User: The target is the PLAT domain of pig pancreatic lipase-related protein 2: WRYRVSVTLAGKRNVHGYIRIALYGSNANSKQYNIFKGSLQPNARYTHDIDVDLNVGKVQKVKFLWYNHIIDLFHPELGASQVMVQSGEDKTEHKFCGSDTVRENILQTLNPC

The starting design is a 63-residue minibinder: GPRFDSNAEFVEWMLRTKSRAELERLLARLEAAGSDATYVYIGDDGAVFEISIANLREHLAAQ

Structure prediction before any mutation:
């Protein structure tokens, strides 16, 4: 099952790292997918198609993480301001929003907005 | 980076090696992110470890 995910970032400065996304749906939850590796920039948008091994149903929330492989409690703030999800069978995009104040190595839940 | 054999080992390591001030700052950031937020460490081999608000609150209250 193909889902198109578009992540818009917010934050204060560019970093280098990874973006992970999981889709939590009415029928099932997906695993975490790495959707991007490289330069992560505030206000940039990253679009990726994920192939999930099952139909999650209607997407109800999104788990968002940006990370690198370092334990650093003072890591720069960068997060998702919004995530758009479109399934291959449903042309309607669904919008999910996160906290605009927390961005560093923190797994956060994005809810419909 | 450090290796852990379990999530419990990671949580113990964080609570032992980080100062009270560092843990209080982390707790405040998790609370600002949401009640289900976690701090995540992903090792070079892809192993995933997490520390939660409950982990931090329990430890800090016991100090």
């Amino acid at each position: 099952w193909r889902y198109r995910v578009s992540v818009t970032l917010a934050g204060k400065r560019n970093v280098h790292g990874y973006i992970r996304i999981a889709l939590y749906g009415s029928n099932a939850n997906s695993k975490q997918y790495n959707i991007f590796k490289g330069s992560l920039q505030p206000n940039a948008r990253y679009t990726h198609d994920i192939d999930v091994d099952l139909n999650v149903g209607k997407v109800q929330k999104v788990k968002f993480l940006w990370y690198n492989h370092i334990i650093d409690l003072f890591h720069p703030e960068l997060g998702a301001s919004q995530v758009m999800v479109q399934s291959g069978e449903d042309k309607t995009e669904h919008k999910f929003c996160g906290s605009d104040t927390v961005r560093e190595n923190i797994l956060q839940t994005l809810n419909p907005c | 980076g450090p290796r852990f054999d379990s999530n419990a080992e990671f949580v113990e390591w964080m609570l032992r090696t980080k100062s009270r001030a560092e843990l209080e700052r982390l707790l405040a950031r998790l609370e600002a992110a949401g009640s289900d937020a976690t701090y995540v460490y992903i090792g070079d081999d892809g192993a995933v470890f997490e520390i939660s608000i409950a982990n931090l609150r329990e430890h800090l209250a016991a100090q």

Where do they meet?

Expert: All structures and binding effects here are inferred by computation, not observed. The binder's first strand forms backbone hydrogen bonds with target Leu107, Asn105 and His69. Its first two helices cover a target loop carrying Ile71, Leu73 and Phe74, and the second also reaches target Ile106. Binder Asp36 adds a salt bridge to target Lys63. Each candidate is compared with the template, meaning the best design so far.

User: What does Met14Val do in the binder's first helix?

Expert: Met14 only grazes target Ile71 and Leu73. With valine, computed binding goes down, so the starting design remains the template. Val14 has no stable target contact, and a hydrogen bond from the backbone of binder Val40 to target Asn105 is lost. The shorter side chain may fail to reach the loop in this setting.

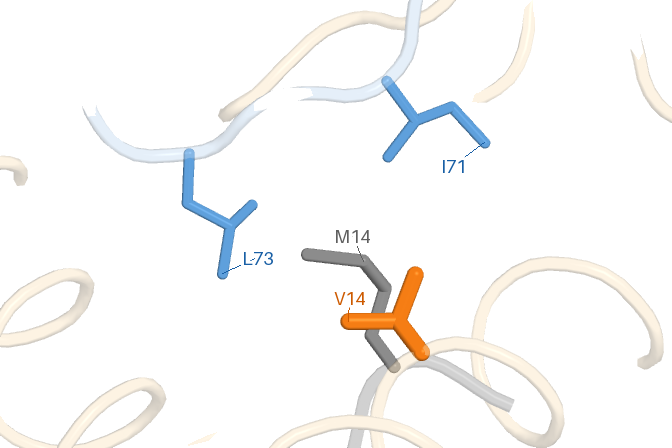
Met14Val near target Ile71 and Leu73, with the old side chain gray, the new one orange and target residues blue. Dashes in these pictures mark polar contacts in a single prediction; some don't hold up in repeat predictions, and the text doesn't count them.

User: What about Lys18Gly?

Expert: Lys18, in the loop between those binder helices, rests against target Leu73. Computed binding goes up sharply, and this candidate becomes the template. Gly18 just brushes target Phe74, so new contacts hardly explain the gain. Glycine may relieve crowding or allow a backbone turn that other residues find awkward.

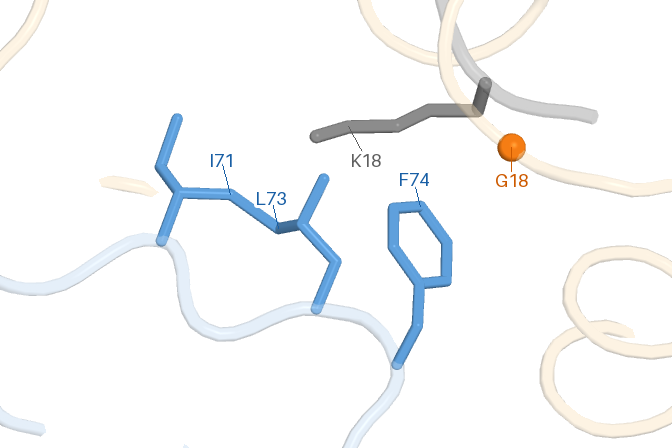
Lys18Gly beside target Ile71, Leu73 and Phe74.

User: And Ala32Arg, in the binder's second helix?

Expert: Ala32 has only marginal contact with target Ser99. Arginine sends computed binding far down, and alanine stays. The candidate cannot be placed reliably on the target, so its contacts are unknown. A long, charged side chain may be hard to accommodate here.

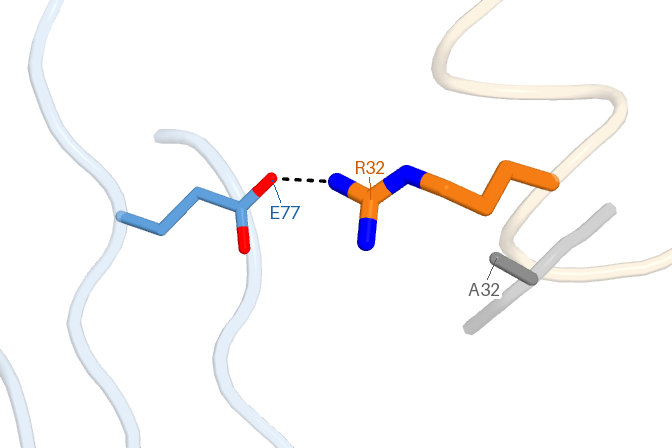
Ala32Arg with target Glu77.

User: How does Leu30Ile fare?

Expert: Leu30, on the same helix, lies against target Ile106. Computed binding goes down, so the template keeps leucine. Ile30 only skims Ile106, while binder Tyr39 gains contact with that residue and loses target Leu73. Both side chains are equally large and nonpolar, which suggests that the position of the branch matters.

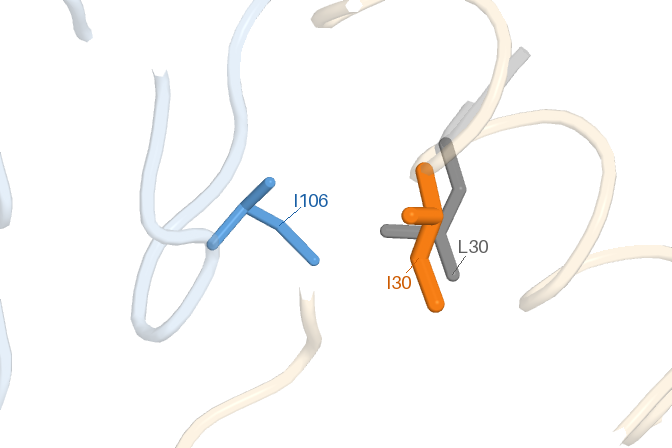
Leu30Ile next to target Ile106.

User: What happens with Val40Leu?

Expert: Val40 sits in the binder's first strand, touching target Leu65 and Leu107 while its backbone hydrogen-bonds to Asn105. Computed binding goes down steeply, and the change is dropped. No dependable bound arrangement emerges. Valine's branching near the backbone suits strands, and leucine's extra length may push the paired backbones apart.

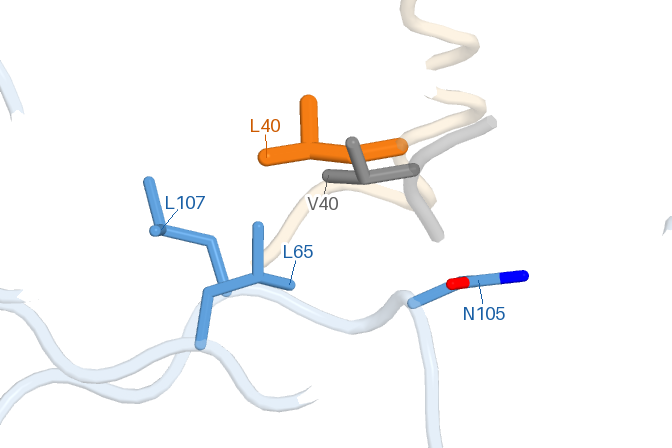
Val40Leu among target Leu65, Asn105 and Leu107.

User: What is the effect of Gly18Tyr?

Expert: The template's loop glycine lightly touches target Phe74. With tyrosine, computed binding goes down a long way, so glycine is retained. Tyr18 lies against target Ile71 and Leu73, but binder Val40 loses a hydrogen bond to target Asn105, and binder Ile42 loses its packing against target His69. Since glycine beats both lysine and tyrosine, bulk here may buy local contact at the expense of the overall fit.

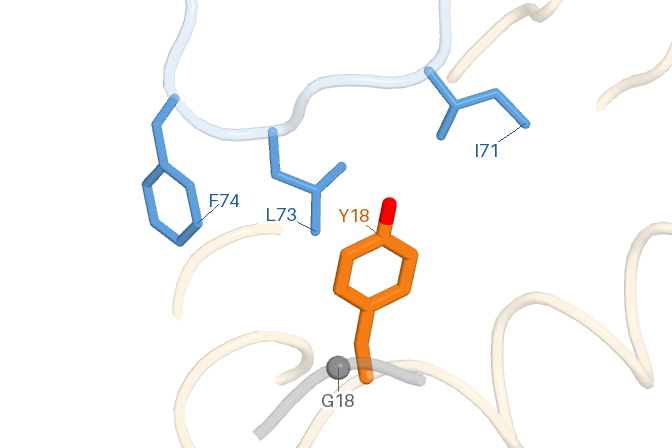
Gly18Tyr beside target Ile71, Leu73 and Phe74.

User: And Ala32Leu?

Expert: This replaces the helix alanine that grazes target Ser99. Computed binding goes down heavily, and the template stands. There is no trustworthy complex to inspect. With charged arginine and nonpolar leucine both disfavored, size is a likelier problem than charge.

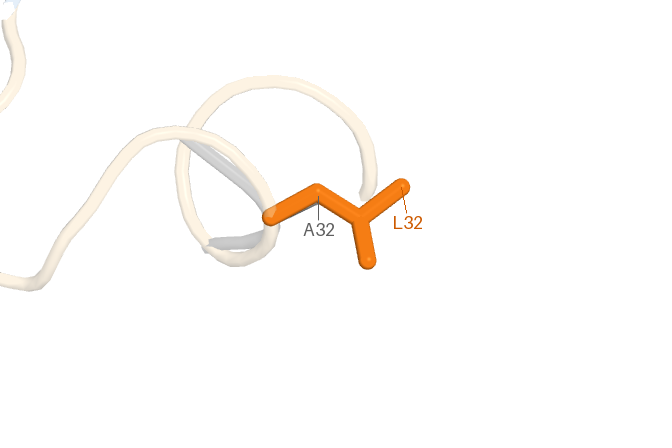
Ala32Leu laid onto the template's pose, with no target residue close enough to draw.

User: What does Val40Phe give?

Expert: Val40 is the strand residue that meets target Leu65 and Leu107 and pairs with Asn105. Computed binding goes down sharply, so valine stays. The binder's placement becomes uncertain, as it does with leucine. Together, these candidates suggest a tight hydrophobic site with little room beyond valine.

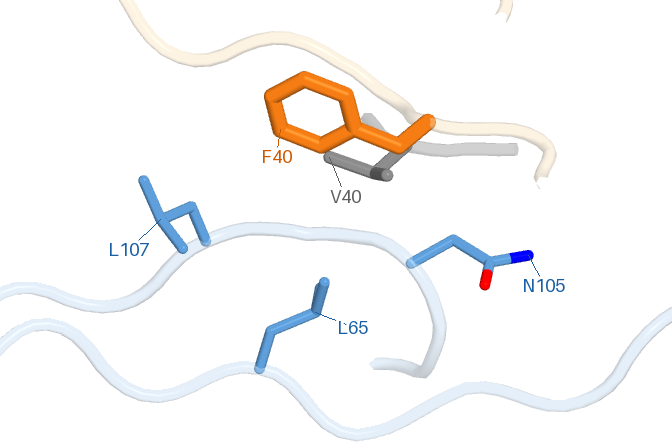
Val40Phe among target Leu65, Asn105 and Leu107.

User: How about Trp13Phe, in the binder's first helix?

Expert: Trp13 leans on target Ile71. Computed binding is essentially unchanged, and the template keeps tryptophan. Phe13 also meets Ile71, so a smaller aromatic ring appears sufficient to cover that nonpolar side chain.

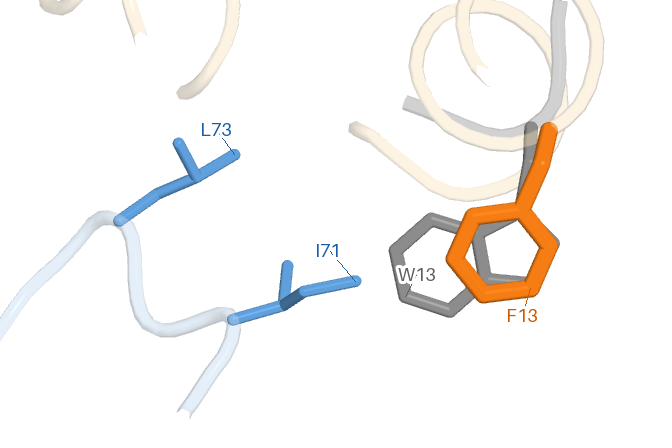
Trp13Phe near target Ile71 and Leu73.

User: What follows from Arg29Leu?

Expert: In the template, Arg29 on the second helix forms a salt bridge with target Glu77 but also lies near the positive charge of target Arg103. Computed binding goes up, and the template now carries Lys18Gly/Arg29Leu. Leu29 settles against Arg103. Removing the repulsion and adding nonpolar contact probably outweighs the lost salt bridge.

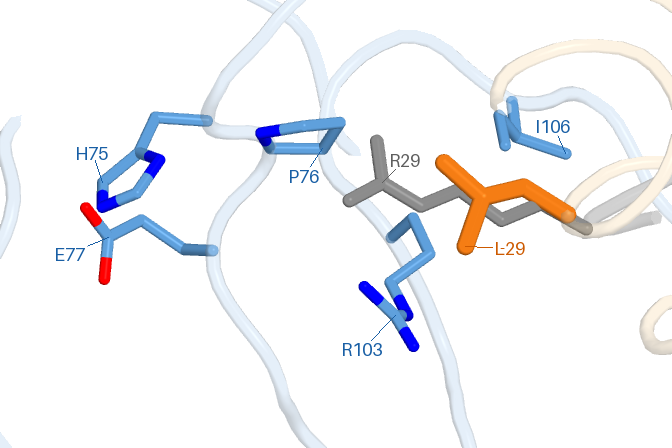
Arg29Leu with target His75, Pro76, Glu77, Arg103 and Ile106.

User: And Tyr39His, in the binder's first strand?

Expert: Tyr39 hydrogen-bonds to the backbone of target Asp72 and rests against Asn105. Histidine takes computed binding far down and is not kept. The prediction settles on no credible placement. Histidine may be too short to bridge those two target loops as tyrosine does.

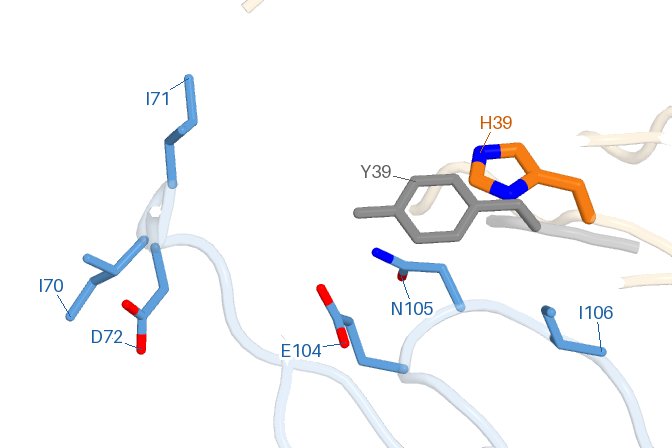
Tyr39His with nearby target residues, including Ile71, Asp72 and Asn105.

User: What does Thr38Met do?

Expert: Thr38, in the same strand, pairs its backbone with that of target Leu107. Computed binding goes down by a wide margin, so threonine remains. Met38 keeps the pairing, although binder Val40 loses a hydrogen bond to target Asn105. The contacts explain little of so large a drop, but threonine's preference for strands may help hold this segment in shape.

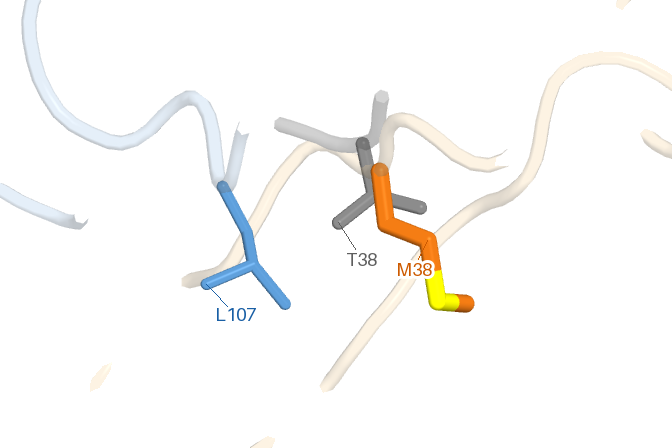
Thr38Met beside target Leu107.

User: How does Ala33Ile turn out?

Expert: Ala33, in the binder's second helix, makes glancing contact with target Ser99, Ile106 and Gln108. Computed binding goes down strongly, and the change is discarded. Ile33 makes fuller contact with Ile106 and Gln108, while binder Val40 loses a hydrogen bond to target Asn105. The added bulk may disturb how the neighboring strand sits.

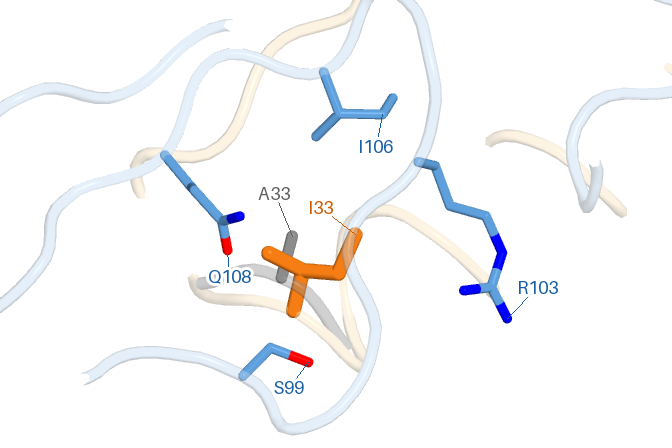
Ala33Ile among target Ser99, Arg103, Ile106 and Gln108.

User: What does Met14Val do on the current template?

Expert: Met14 in the first helix still only skims target Ile71 and Leu73. Here computed binding goes up, and the template becomes Met14Val/Lys18Gly/Arg29Leu. Val14 now sits against Leu73. Binder Pro2 gains contact with target Ile71, and binder Leu23 and Leu26 with target Phe74, although binder Glu22 loses Leu73.

The same change is unfavorable in the starting design. The two intervening changes may let the helices settle differently around the target loop, but no candidate shows which of them is responsible.

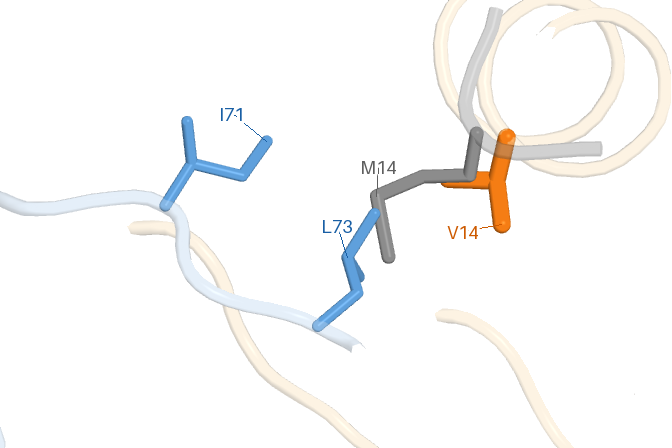
Met14Val near target Ile71 and Leu73.

User: And Ser52Thr?

Expert: Ser52 lies in a binder loop without persistent target contact. Computed binding goes down, so serine is kept. Thr52 has no lasting contact either, leaving the result unexplained by the interface.

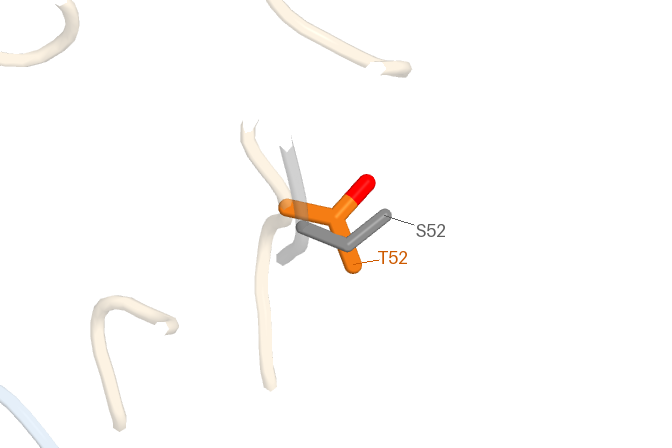
Ser52Thr, with no target residue near enough to draw.

User: What about Pro2Ile?

Expert: Pro2, in the binder's opening loop, now touches target Ile71. With isoleucine, computed binding goes down steeply, and proline stays. Ile2 only brushes Ile71, and binder Leu23 and Leu26 lose their contacts with target Phe74. Proline's rigid ring may help position the binder around this whole loop.

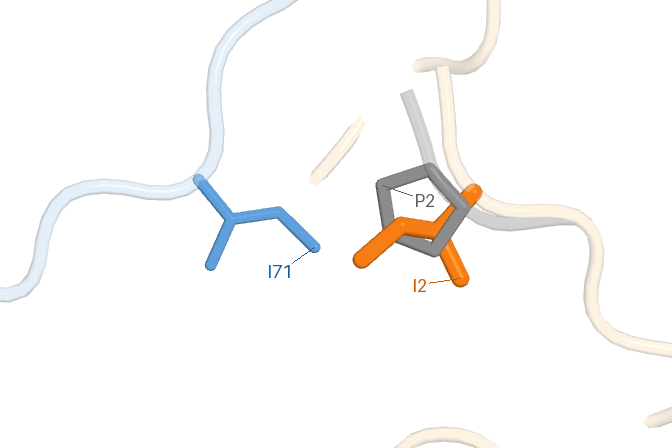
Pro2Ile next to target Ile71.

User: What happens with Asp36Ala?

Expert: Asp36, in the loop before the binder's first strand, forms a salt bridge with target Lys63 and a hydrogen bond with Thr109. Computed binding goes down greatly, and the template is unchanged. No reliable binding mode is predicted. Alanine's methyl group can make neither interaction, which suggests that aspartate anchors this end of the strand.

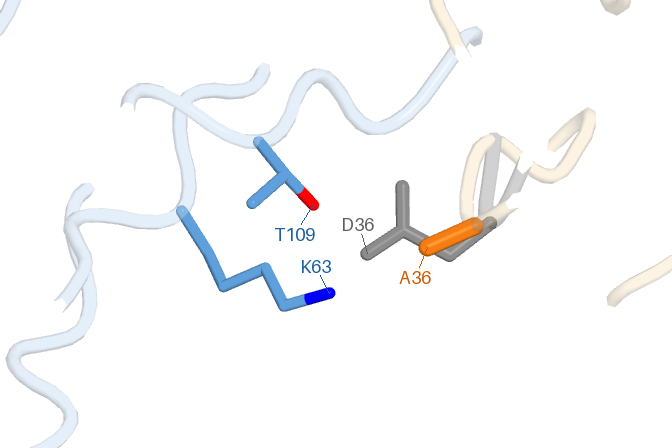
Asp36Ala with target Lys63 and Thr109.

User: How does Tyr41Ser fare?

Expert: Tyr41 extends from the binder's first strand onto target Ile70 and Ile71. Computed binding goes down sharply, so tyrosine is retained. The candidate's position is too uncertain to assign contacts. Small, polar serine probably cannot replace the ring's cover over those isoleucines.

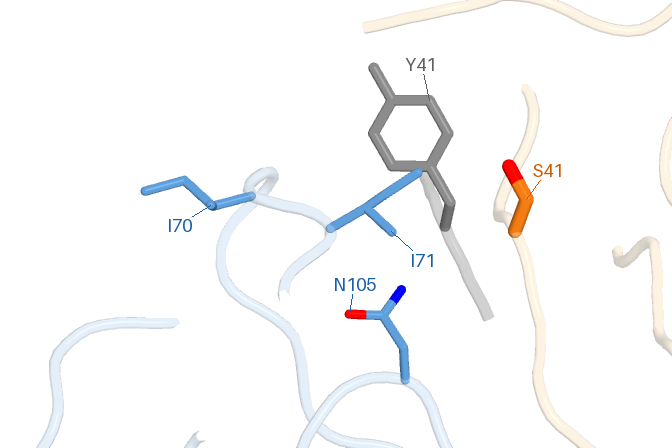
Tyr41Ser near target Ile70, Ile71 and Asn105.

User: Which design is best overall?

Expert: It is the Met14Val/Lys18Gly/Arg29Leu design: GPRFDSNAEFVEWVLRTGSRAELERLLALLEAAGSDATYVYIGDDGAVFEISIANLREHLAAQ

Its computed binding is far above that of the starting design, and its interface is predicted with confidence.

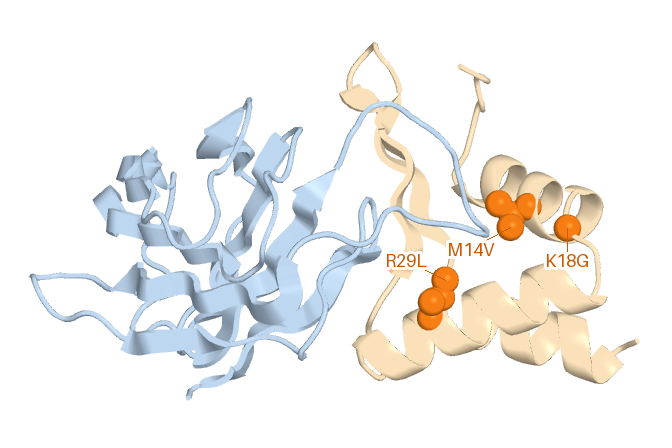
The whole final complex, with the target pale blue, the binder pale orange and the side chains that differ from the start as orange spheres.

User: What does this target want from a binder?

Expert: The predictions favor a binder strand whose backbone bonds to target Leu107, Asn105 and His69. Along it, they prefer threonine at position 38, a tyrosine at 39 that reaches target Asp72, compact valine at 40 against target Leu65 and Leu107, and tyrosine at 41 over target Ile70 and Ile71. Just before the strand, acidic Asp36 suits target Lys63 and Thr109.

They also favor mostly nonpolar cover for target Ile71, Leu73 and Phe74, supplied by binder Pro2, an aromatic ring at 13, Leu23 and Leu26, with glycine at 18 between the helices. Valine at 14 helps in the design that already has Gly18 and Leu29. Leucine suits binder position 29 beside target Arg103, and position 30 against target Ile106.

The predictions argue against extra bulk at binder positions 18, 32, 33 and 40, a positive charge at 29, and shortening the side chains at 36, 39 or 41. Added local contact does not ensure better computed binding, so each change is best judged by its effect across the whole interface.